Target, an ASCH domain-containing protein from candidate division MSBL1: MDRLFVPLKTEPFQWFRSGKKKWELRGISSQFNRDTVVPSRSVELRKGYNGESIWGIVDCVETFGSLESVVDNLDFRAIIPPTETRGGFLSRAKELLSGYDEFIAFRVLIEDKEK

Starting binder, a nanobody: QVQLQESGGGLVQAGGSLRLSCAASGNTEGIYFMGWYRQAPGKERELVASITYNGRTYYADSVKGRFTISRDNAKNTVYLQMNSLKPEDTAVYYCAAIVLRSRLDRSDGDRAKRYWGQGTQVTVSS

Here is the predicted structure of the unmutated complex.
């Protein structure tokens, strides 16, 4: 099955599972760009590379030239739920995404895994 | 339950055209995306084109300018107009529908479910 593979650390994985996190934010790369992250594409959210998965669907995709523009256009609590302020989000995101000049955010609709 | 029925596939010479149709039936009220995927022998199924309930479209780079997706919301039917067909377009074409369903016991809003049609063969000869 054609799918976007999204490896996540434990906390972001749990935030998706609980519904607090709606958006994944990545630096633009060969793995994450407008050719790979497309609406209606299946998403595998996996804890690490060897852990459990939850499945979703790309709903919408936005690209940004700065992290400041991310917080100006998206609810940062839906990206990194523990962040309480715009400045707190920017400090955390700049640390996590150092070395990137362009960013891609995609909203994930969690898929029902029933039979 | 949503059932999807494709039609319009067949054999065509390179440069020719085909129009695929996909009708959705059953519990269609929550359909959020409809679209077309294709799978060539030995390859993974890939997204070709999709359209949202409000008309926003997406196309794979390999088909941009040649294929047009459209939707008749009243009939829950999507169409794929395929022009300037090439041999590499040869595949089984699958209709898909993505349905949103409310979950009262969750804070994350709607859940999605994907439904597939049975597929229709498109063969483009040179």
């Amino acid at each position: 099955m054609d799918r976007l593979f999204v490896p996540l650390k434990t906390e972001p994985f749990q935030w998706f599972r609980s519904g607090k996190k709606k958006w994944e934010l990545r630096g633009i790369s060969s793995q994450f760009n407008r050719d790979t992250v497309v609406p209606s594409r299946s998403v595998e959210l996996r804890k690490g590379y060897n852990g459990e998965s939850i499945w979703g669907i790309v709903d919408c995709v936005e690209t940004f030239g700065s992290l400041e523009s991310v917080v100006d256009n998206l609810d940062f609590r839906a990206i990194i739920p523990p962040t309480e302020t715009r400045g707190g989000f920017l400090s955390r995101a700049k640390e996590l995404l150092s070395g990137y000049d362009e960013f891609i955010a995609f909203r994930v609709l969690i898929e029902d895994k029933e039979k | 339950q949503v059932q999807l029925q494709e039609s319009g596939g067949g054999l065509v010479q390179a440069g020719g055209s085909l129009r695929l149709s996909c009708a959705a039936s059953g519990n269609t009220e929550g359909i959020y995306f409809m679209g077309w995927y294709r799978q060539a022998p030995g390859k993974e199924r890939e997204l070709v084109a999709s359209i949202t309930y409000n008309g926003r479209t997406y196309y794979a780079d390999s088909v941009k300018g040649r294929f047009t997706i459209s939707r008749d919301n009243a009939k829950n039917t999507v169409y794929l107009q395929m022009n300037s067909l090439k041999p590499e377009d040869t595949a089984v074409y699958y209709c898909a529908a993505i349905v949103l369903r409310s979950r009262l016991d969750r804070s994350d809003g709607d859940r999605a479910k994907r439904y597939w049609g049975q597929g229709t063969q498109v063969t483009v000869s040179s």

Numbering is sequential along each chain and follows no antibody scheme. All structures are modelled, and every effect on binding is a judgement computed from the predicted interface, not a measurement.

The site spans target strands carrying S40, I57, D59, L109 and I110, along with nearby loops. In the starting complex, the binder's CDR1 residues Y32 and F33 meet target D59, while S50 and Y58 of CDR2 lie against target V38 to S40. CDR3 covers target I57 and L109 and forms backbone hydrogen bonds with target I110 and D112. Below, residues belong to the binder unless marked as the target's.

## Variant 1

Y32I, F33M, K113T and R114K together are predicted to impair binding relative to the starting design. The model cannot place this variant reliably, so only the old contacts are informative. Isoleucine cannot reproduce the hydrogen bond from Y32 to target D59, methionine removes the ring lying on target P39 and S40, and lysine offers fewer hydrogen-bond donors than R114 near target S40 and S42. Any of these could contribute.

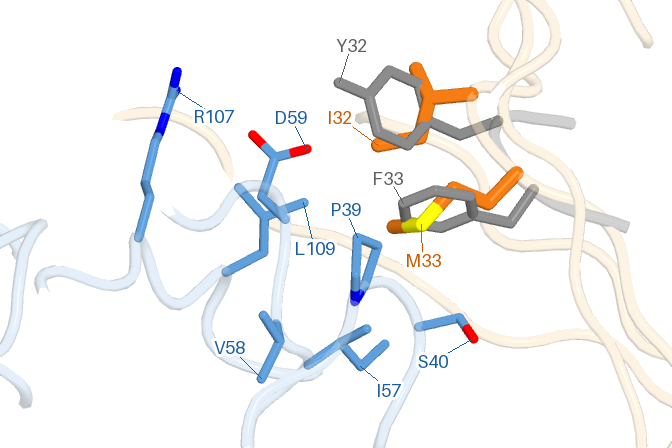
F33M and Y32I near target P39, S40, D59 and L109, with old side chains in gray, new ones in orange and target residues in blue. These views use one predicted model apiece and draw its polar contacts as dashes; the text goes by what most predictions agree on, which may be fewer bonds.

## Variant 2

With S50R, R103E, G109K and R111A, the nanobody is expected to be a much weaker binder. No dependable pose emerges. R103E turns a salt-bridge partner of target D112 into a like charge, R111A removes a side chain resting against target I110 and D112, and S50R puts a bulky cation where a small hydroxyl bonds to target S40.

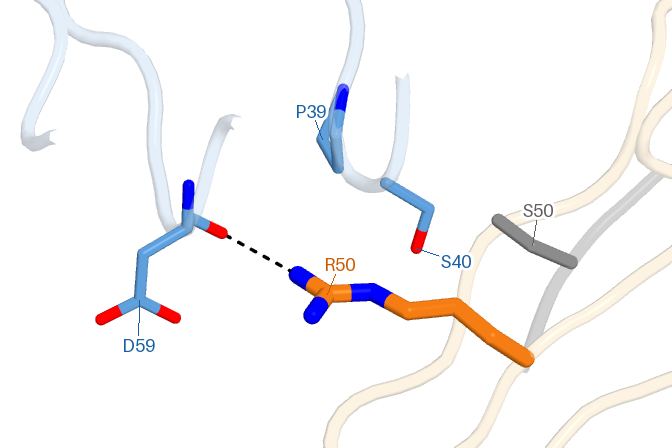
S50R beside target P39, S40 and D59.

## Variant 3

Y32H is predicted to improve binding. Histidine keeps this CDR1 position's hydrogen bond to target D59 but gives up tyrosine's packing against target D59 and L109. In CDR3, R101 gains a salt bridge with target D112, and A112 settles against target L109. A smaller polar ring may preserve the useful bond while letting CDR3 fit more closely. Y32H is carried forward.

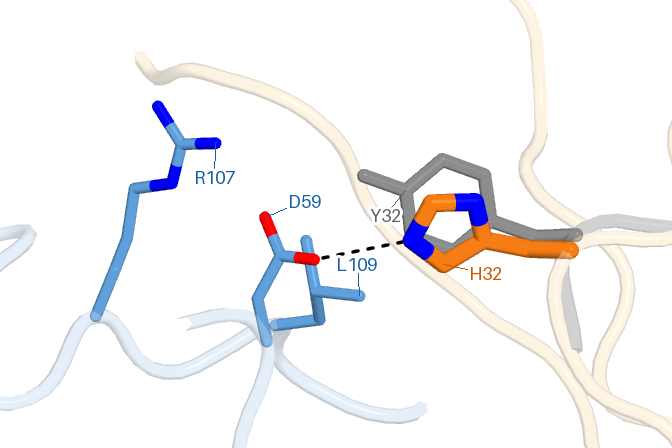
Y32H with target D59 and L109.

## Variant 4

D110V leaves predicted binding essentially unchanged. Aspartate and valine both only graze target L109 and I110, so this CDR3 position seems too peripheral to benefit from a hydrophobic side chain. D110 is retained.

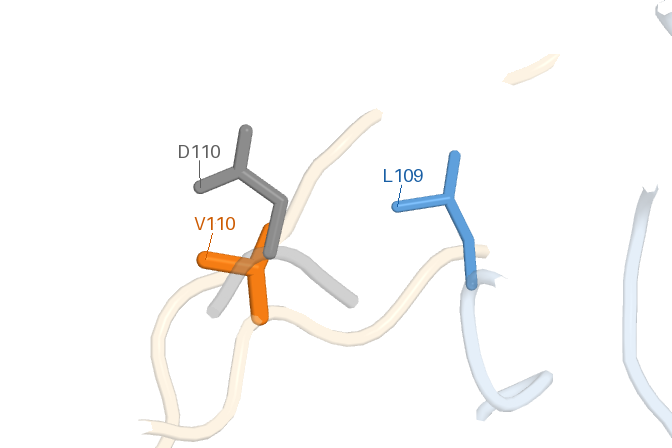
D110V next to target L109.

## Variant 5

For I98S, R101K, D108S and R111L, all in CDR3, the predicted effect is strongly negative. The binding geometry becomes uncertain. I98S replaces the hydrophobic group covering target S40 and I57 with a small polar one, a plausible cost, and R101K alters a partner of target D112. D108 and R111 make only glancing contacts in the best design so far, which say little about their share of the result.

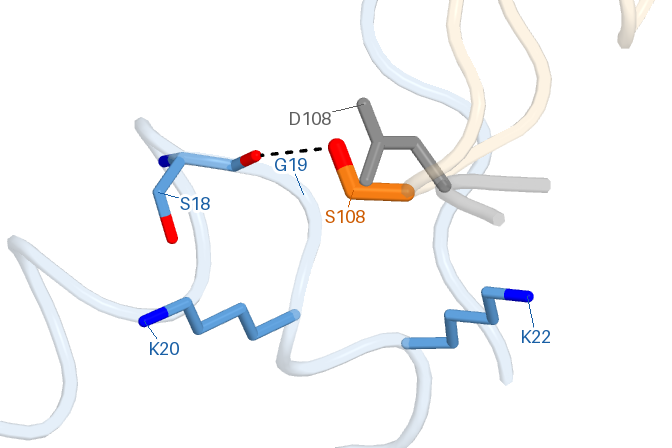
D108S near target S18, G19, K20 and K22.

## Variant 6

The single mutation S50E is predicted to bind worse. Glutamate still hydrogen-bonds to target S40, and framework Y37 gains a bond to the same residue, but F33 loses its packing on target P39. A longer, charged side chain at this CDR2 position may disturb the surrounding fit by more than the extra bond repays.

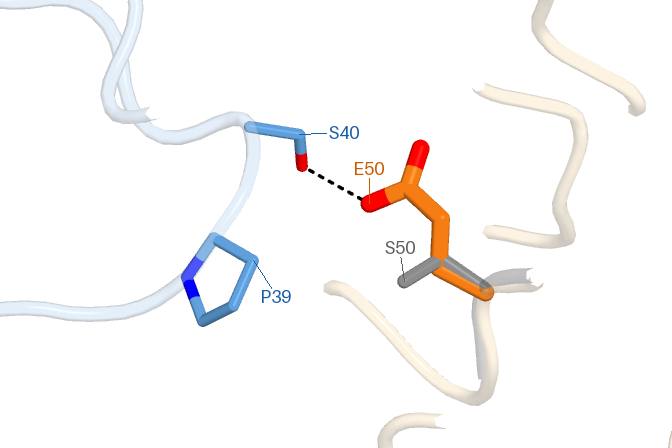
S50E with target P39 and S40, the old binder superimposed on the new pose.

## Variant 7

Combining D108Y, R111M, A112N and R114I is predicted to impair binding severely. The complex is too uncertain to assign new contacts. A112 normally pairs its backbone with target I110 and D112 while touching target L109, an arrangement that may leave little room for asparagine. R114I also removes the side-chain donors available to target S40 and S42.

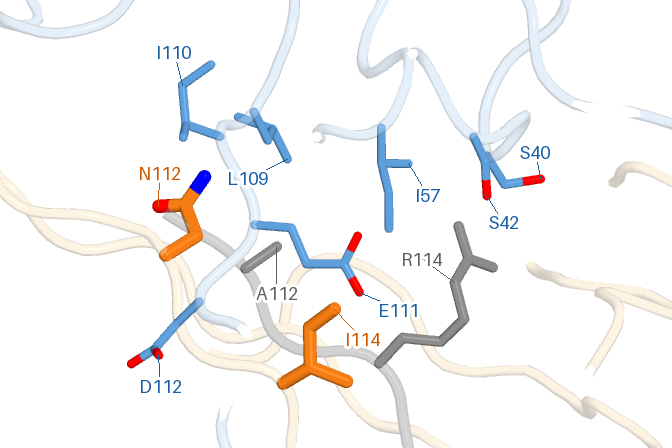
A112N and R114I with target S40, S42, I57 and L109 to D112.

## Variant 8

I31L has a neutral predicted effect. Neither side chain makes a persistent contact from this CDR1 position. The salt bridge from R101 to target D112 disappears, suggesting that it is dispensable and is not the main source of the gain in variant 3. The mutation is not kept.

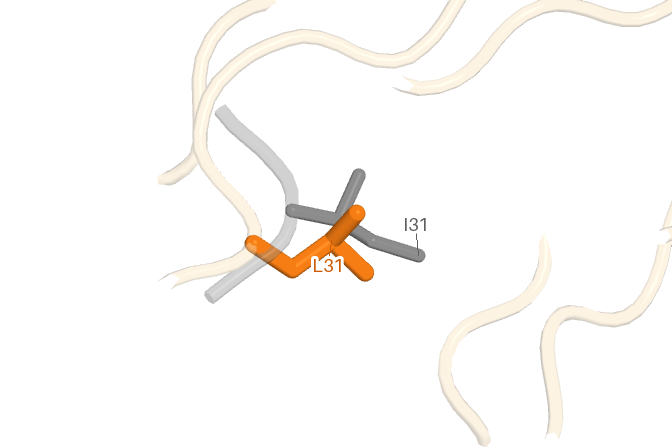
I31L, with no target residue close enough to be drawn.

## Variant 9

Y58L is expected to give a weaker binder. In CDR2, tyrosine spans target V38 and P39, whereas leucine reaches only target V38. I98 and R114 also lose contacts with target S40, as does A112 with target L109. New contacts from F33 to target I57 and from R111 to the target R17 backbone evidently do not compensate. Tyrosine's reach probably helps seat the wider interface.

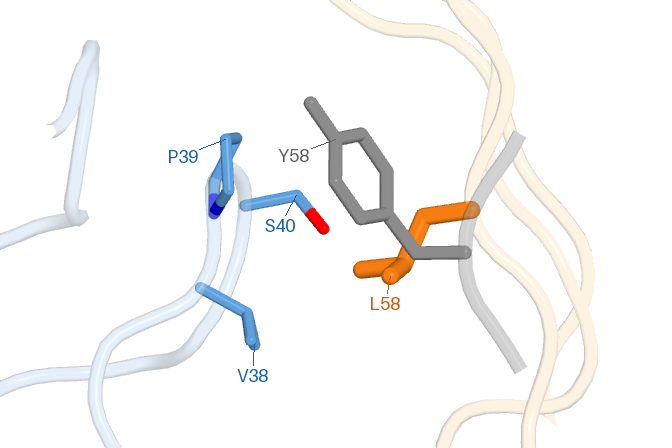
Y58L against target V38, P39 and S40.

## Variant 10

The variant carrying F33R, Y53D, R56K and S107P is predicted to bind better. R33 exchanges phenylalanine's packing on target P39 and S40 for a salt bridge and a hydrogen bond to the backbone of target D59. Positions 53 and 56 have no lasting contacts before or after, and P107 loses serine's backbone bond to target K22.

Elsewhere, H32 packs against target D59, L47 meets target S40 and R106 bonds to the target R17 backbone, while S50 releases target S40. Charge pairing by R33 is a likely contributor, although it is not isolated. All four mutations are carried forward.

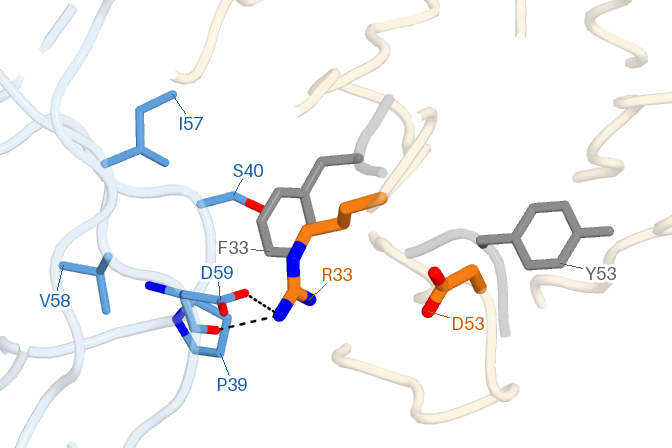
F33R and Y53D with target P39, S40 and I57 to D59.

## Variant 11

I98R, R103K, R106S and R114F have a large negative predicted effect. The model settles on no clear orientation. I98R introduces a charge against hydrophobic target I57, and R114F removes the donors beside target S40 and S42. The other two mutations change residues that bond to target D112 and R17, so the cause cannot be narrowed to one position.

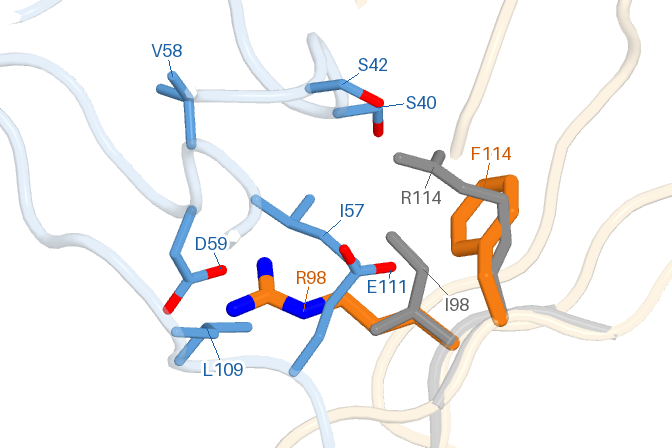
I98R and R114F near target S40, S42, I57 and L109, the variant superimposed on the earlier design's pose.

## Variant 12

L104G, R106N, G109N and K113T are together expected to make a stronger binder. The mutated residues themselves do little at the interface: G104 stays out of contact, N106 loses arginine's bond to target R17, and N109 and T113 merely brush target S18 and D112, respectively. However, D108 gains a salt bridge with target K22, and R111 extends its packing to target E111. The benefit may come indirectly from a reshaped CDR3. This set joins the best design so far.

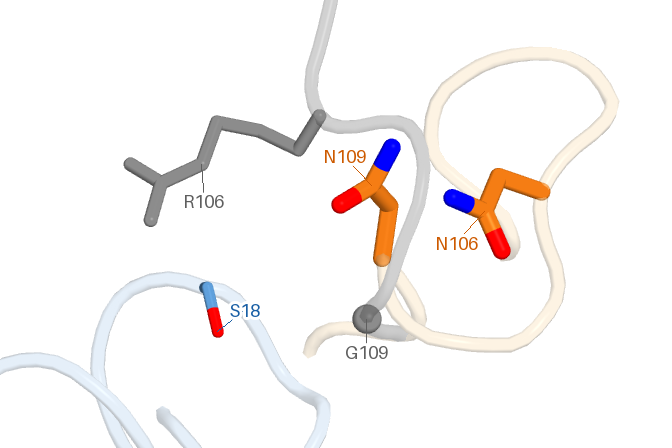
R106N and G109N near target S18, the old binder superimposed on the new pose.

## Variant 13

With I98F, L100G, R111K and T113R, predicted binding is much worse. No reliable complex is obtained. L100G deletes the side chain covering target L109, and I98F may crowd target I57. R111K preserves the charge but changes the group lying along target I110 to D112, so shape could matter here too.

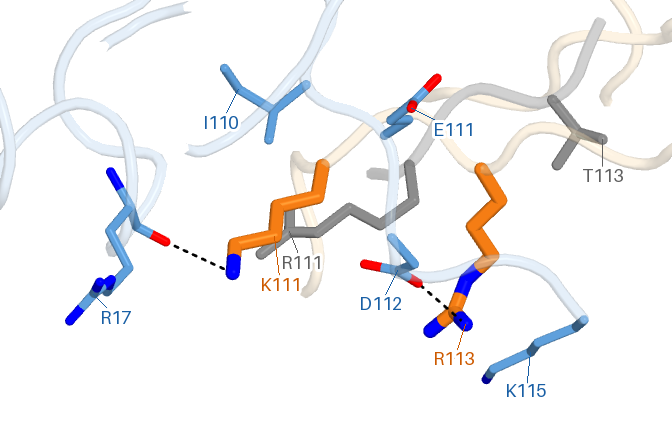
R111K and T113R with target R17 and I110 to D112.

## Variant 14

R33Y, Y58F, L100K and D108Y are predicted to impair binding. Y33 packs on target P39, S40 and D59 and hydrogen-bonds to the last, but cannot form a salt bridge. K100 supplies one to target D59 and still touches target L109, yet also approaches the like charge of target R107. Y108 abandons target G19 and K22.

F58 loses target P39, as leucine did, suggesting that an aromatic ring alone does not replace tyrosine. Added framework contacts with target M1 and D2 appear insufficient to offset these changes.

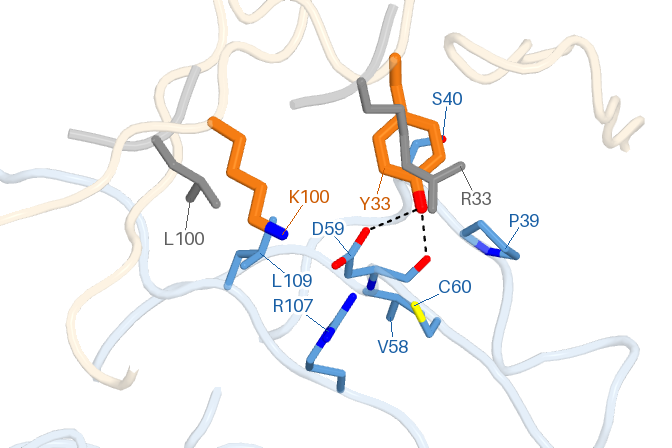
R33Y and L100K with target P39, S40, D59, R107 and L109.

## Variant 15

The predicted effect of H32P, K56Y, R111H and A112H is strongly negative. The pose is unresolved. Proline cannot donate the hydrogen bond that H32 makes to target D59, and the two new histidines change the segment that fits against target I110 to D112, where added bulk at 112 could obstruct backbone pairing. K56 has only a marginal contact with target E62 to lose.

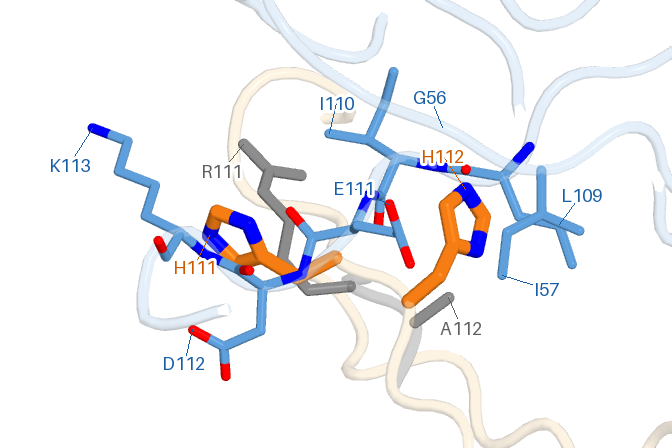
A112H and R111H near target I57 and L109 to D112, the variant superimposed on the earlier design's pose.

## Variant 16

R33E, P107T, D108L and R114K yield what is expected to be a far weaker binder. Its placement is uncertain, but the old contacts suggest an electrostatic cost: R33E sets an acid opposite target D59, and D108L removes the partner of target K22. R114K also alters the hydrogen-bond donor facing the target S40 backbone.

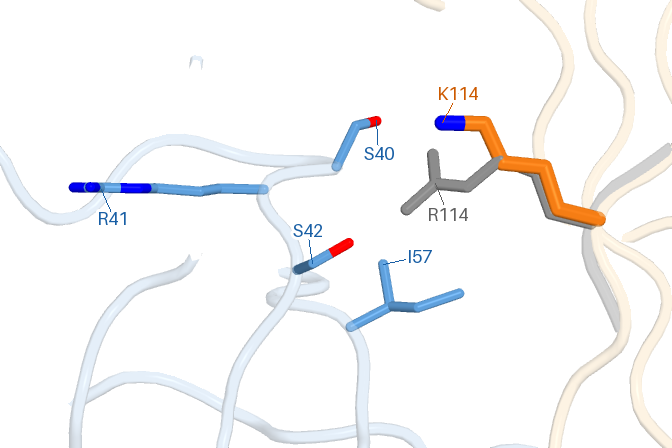
R114K near target S40 to S42 and I57, the variant superimposed on the earlier design's pose.

## Variant 17

R114N is predicted to improve binding. Like arginine, asparagine hydrogen-bonds to the target S40 backbone and packs against target I57, so this position does not need a positive charge. R33 gains packing on target P39 and D59, and Y37 gains a bond to the target P39 backbone. A compact donor may let the neighbouring surfaces close together. The mutation is kept.

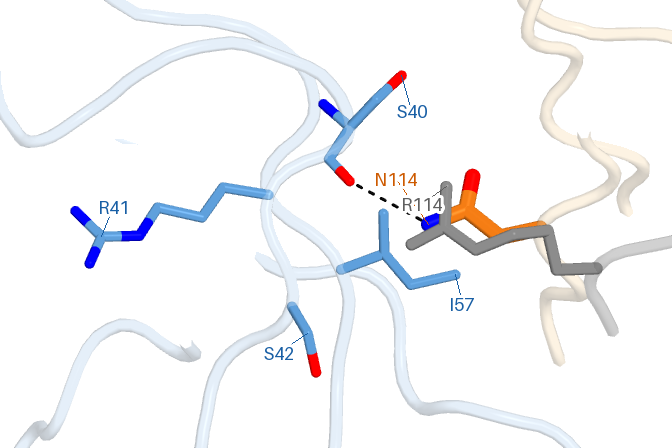
R114N with target S40 to S42 and I57.

## The final design and what the target favors

Variant 17 is the best overall, with a confidently modelled interface and much better predicted binding than the start. It carries Y32H, F33R, Y53D, R56K, L104G, R106N, S107P, G109N, K113T and R114N.

Final sequence: QVQLQESGGGLVQAGGSLRLSCAASGNTEGIHRMGWYRQAPGKERELVASITDNGKTYYADSVKGRFTISRDNAKNTVYLQMNSLKPEDTAVYYCAAIVLRSRGDNPDNDRATNYWGQGTQVTVSS

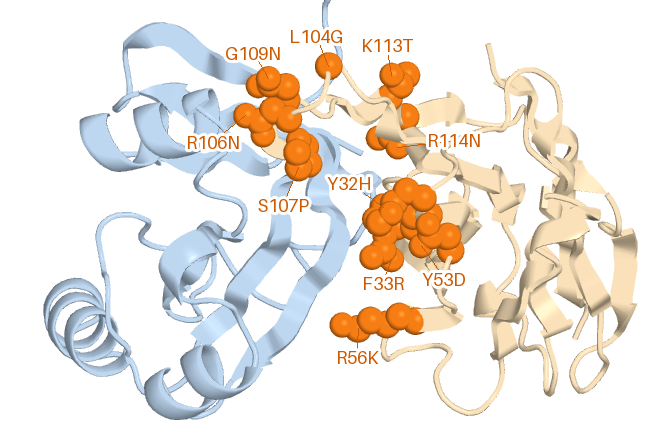
The whole final complex, with the target in pale blue, the binder in pale orange and side chains that differ from the start as orange spheres.

The predictions favor surrounding target D59 with a compact hydrogen-bonding ring at binder position 32 and an arginine at 33. Around target V38 to S40, they favor a small residue at 50, tyrosine at 58 and a short polar donor at 114. Single mutations support the choices at 32, 50, 58 and 114.

The remaining preferences are inferred from combined mutations. They point to aliphatic I98 and L100 over target I57 and L109, acidic D108 opposite target K22, and R111 and a small A112 along target I110 to D112, where the backbones pair. Every variant replacing I98, R111 or A112 has a large predicted loss, although none tests these residues alone.

The predictions argue against acids facing target D59 or D112, long charged residues at 50, bulk at 112 and hydrophobic replacements at 108 or 114. Positions 31 and 110 tolerate the substitutions tried but show no predicted gain.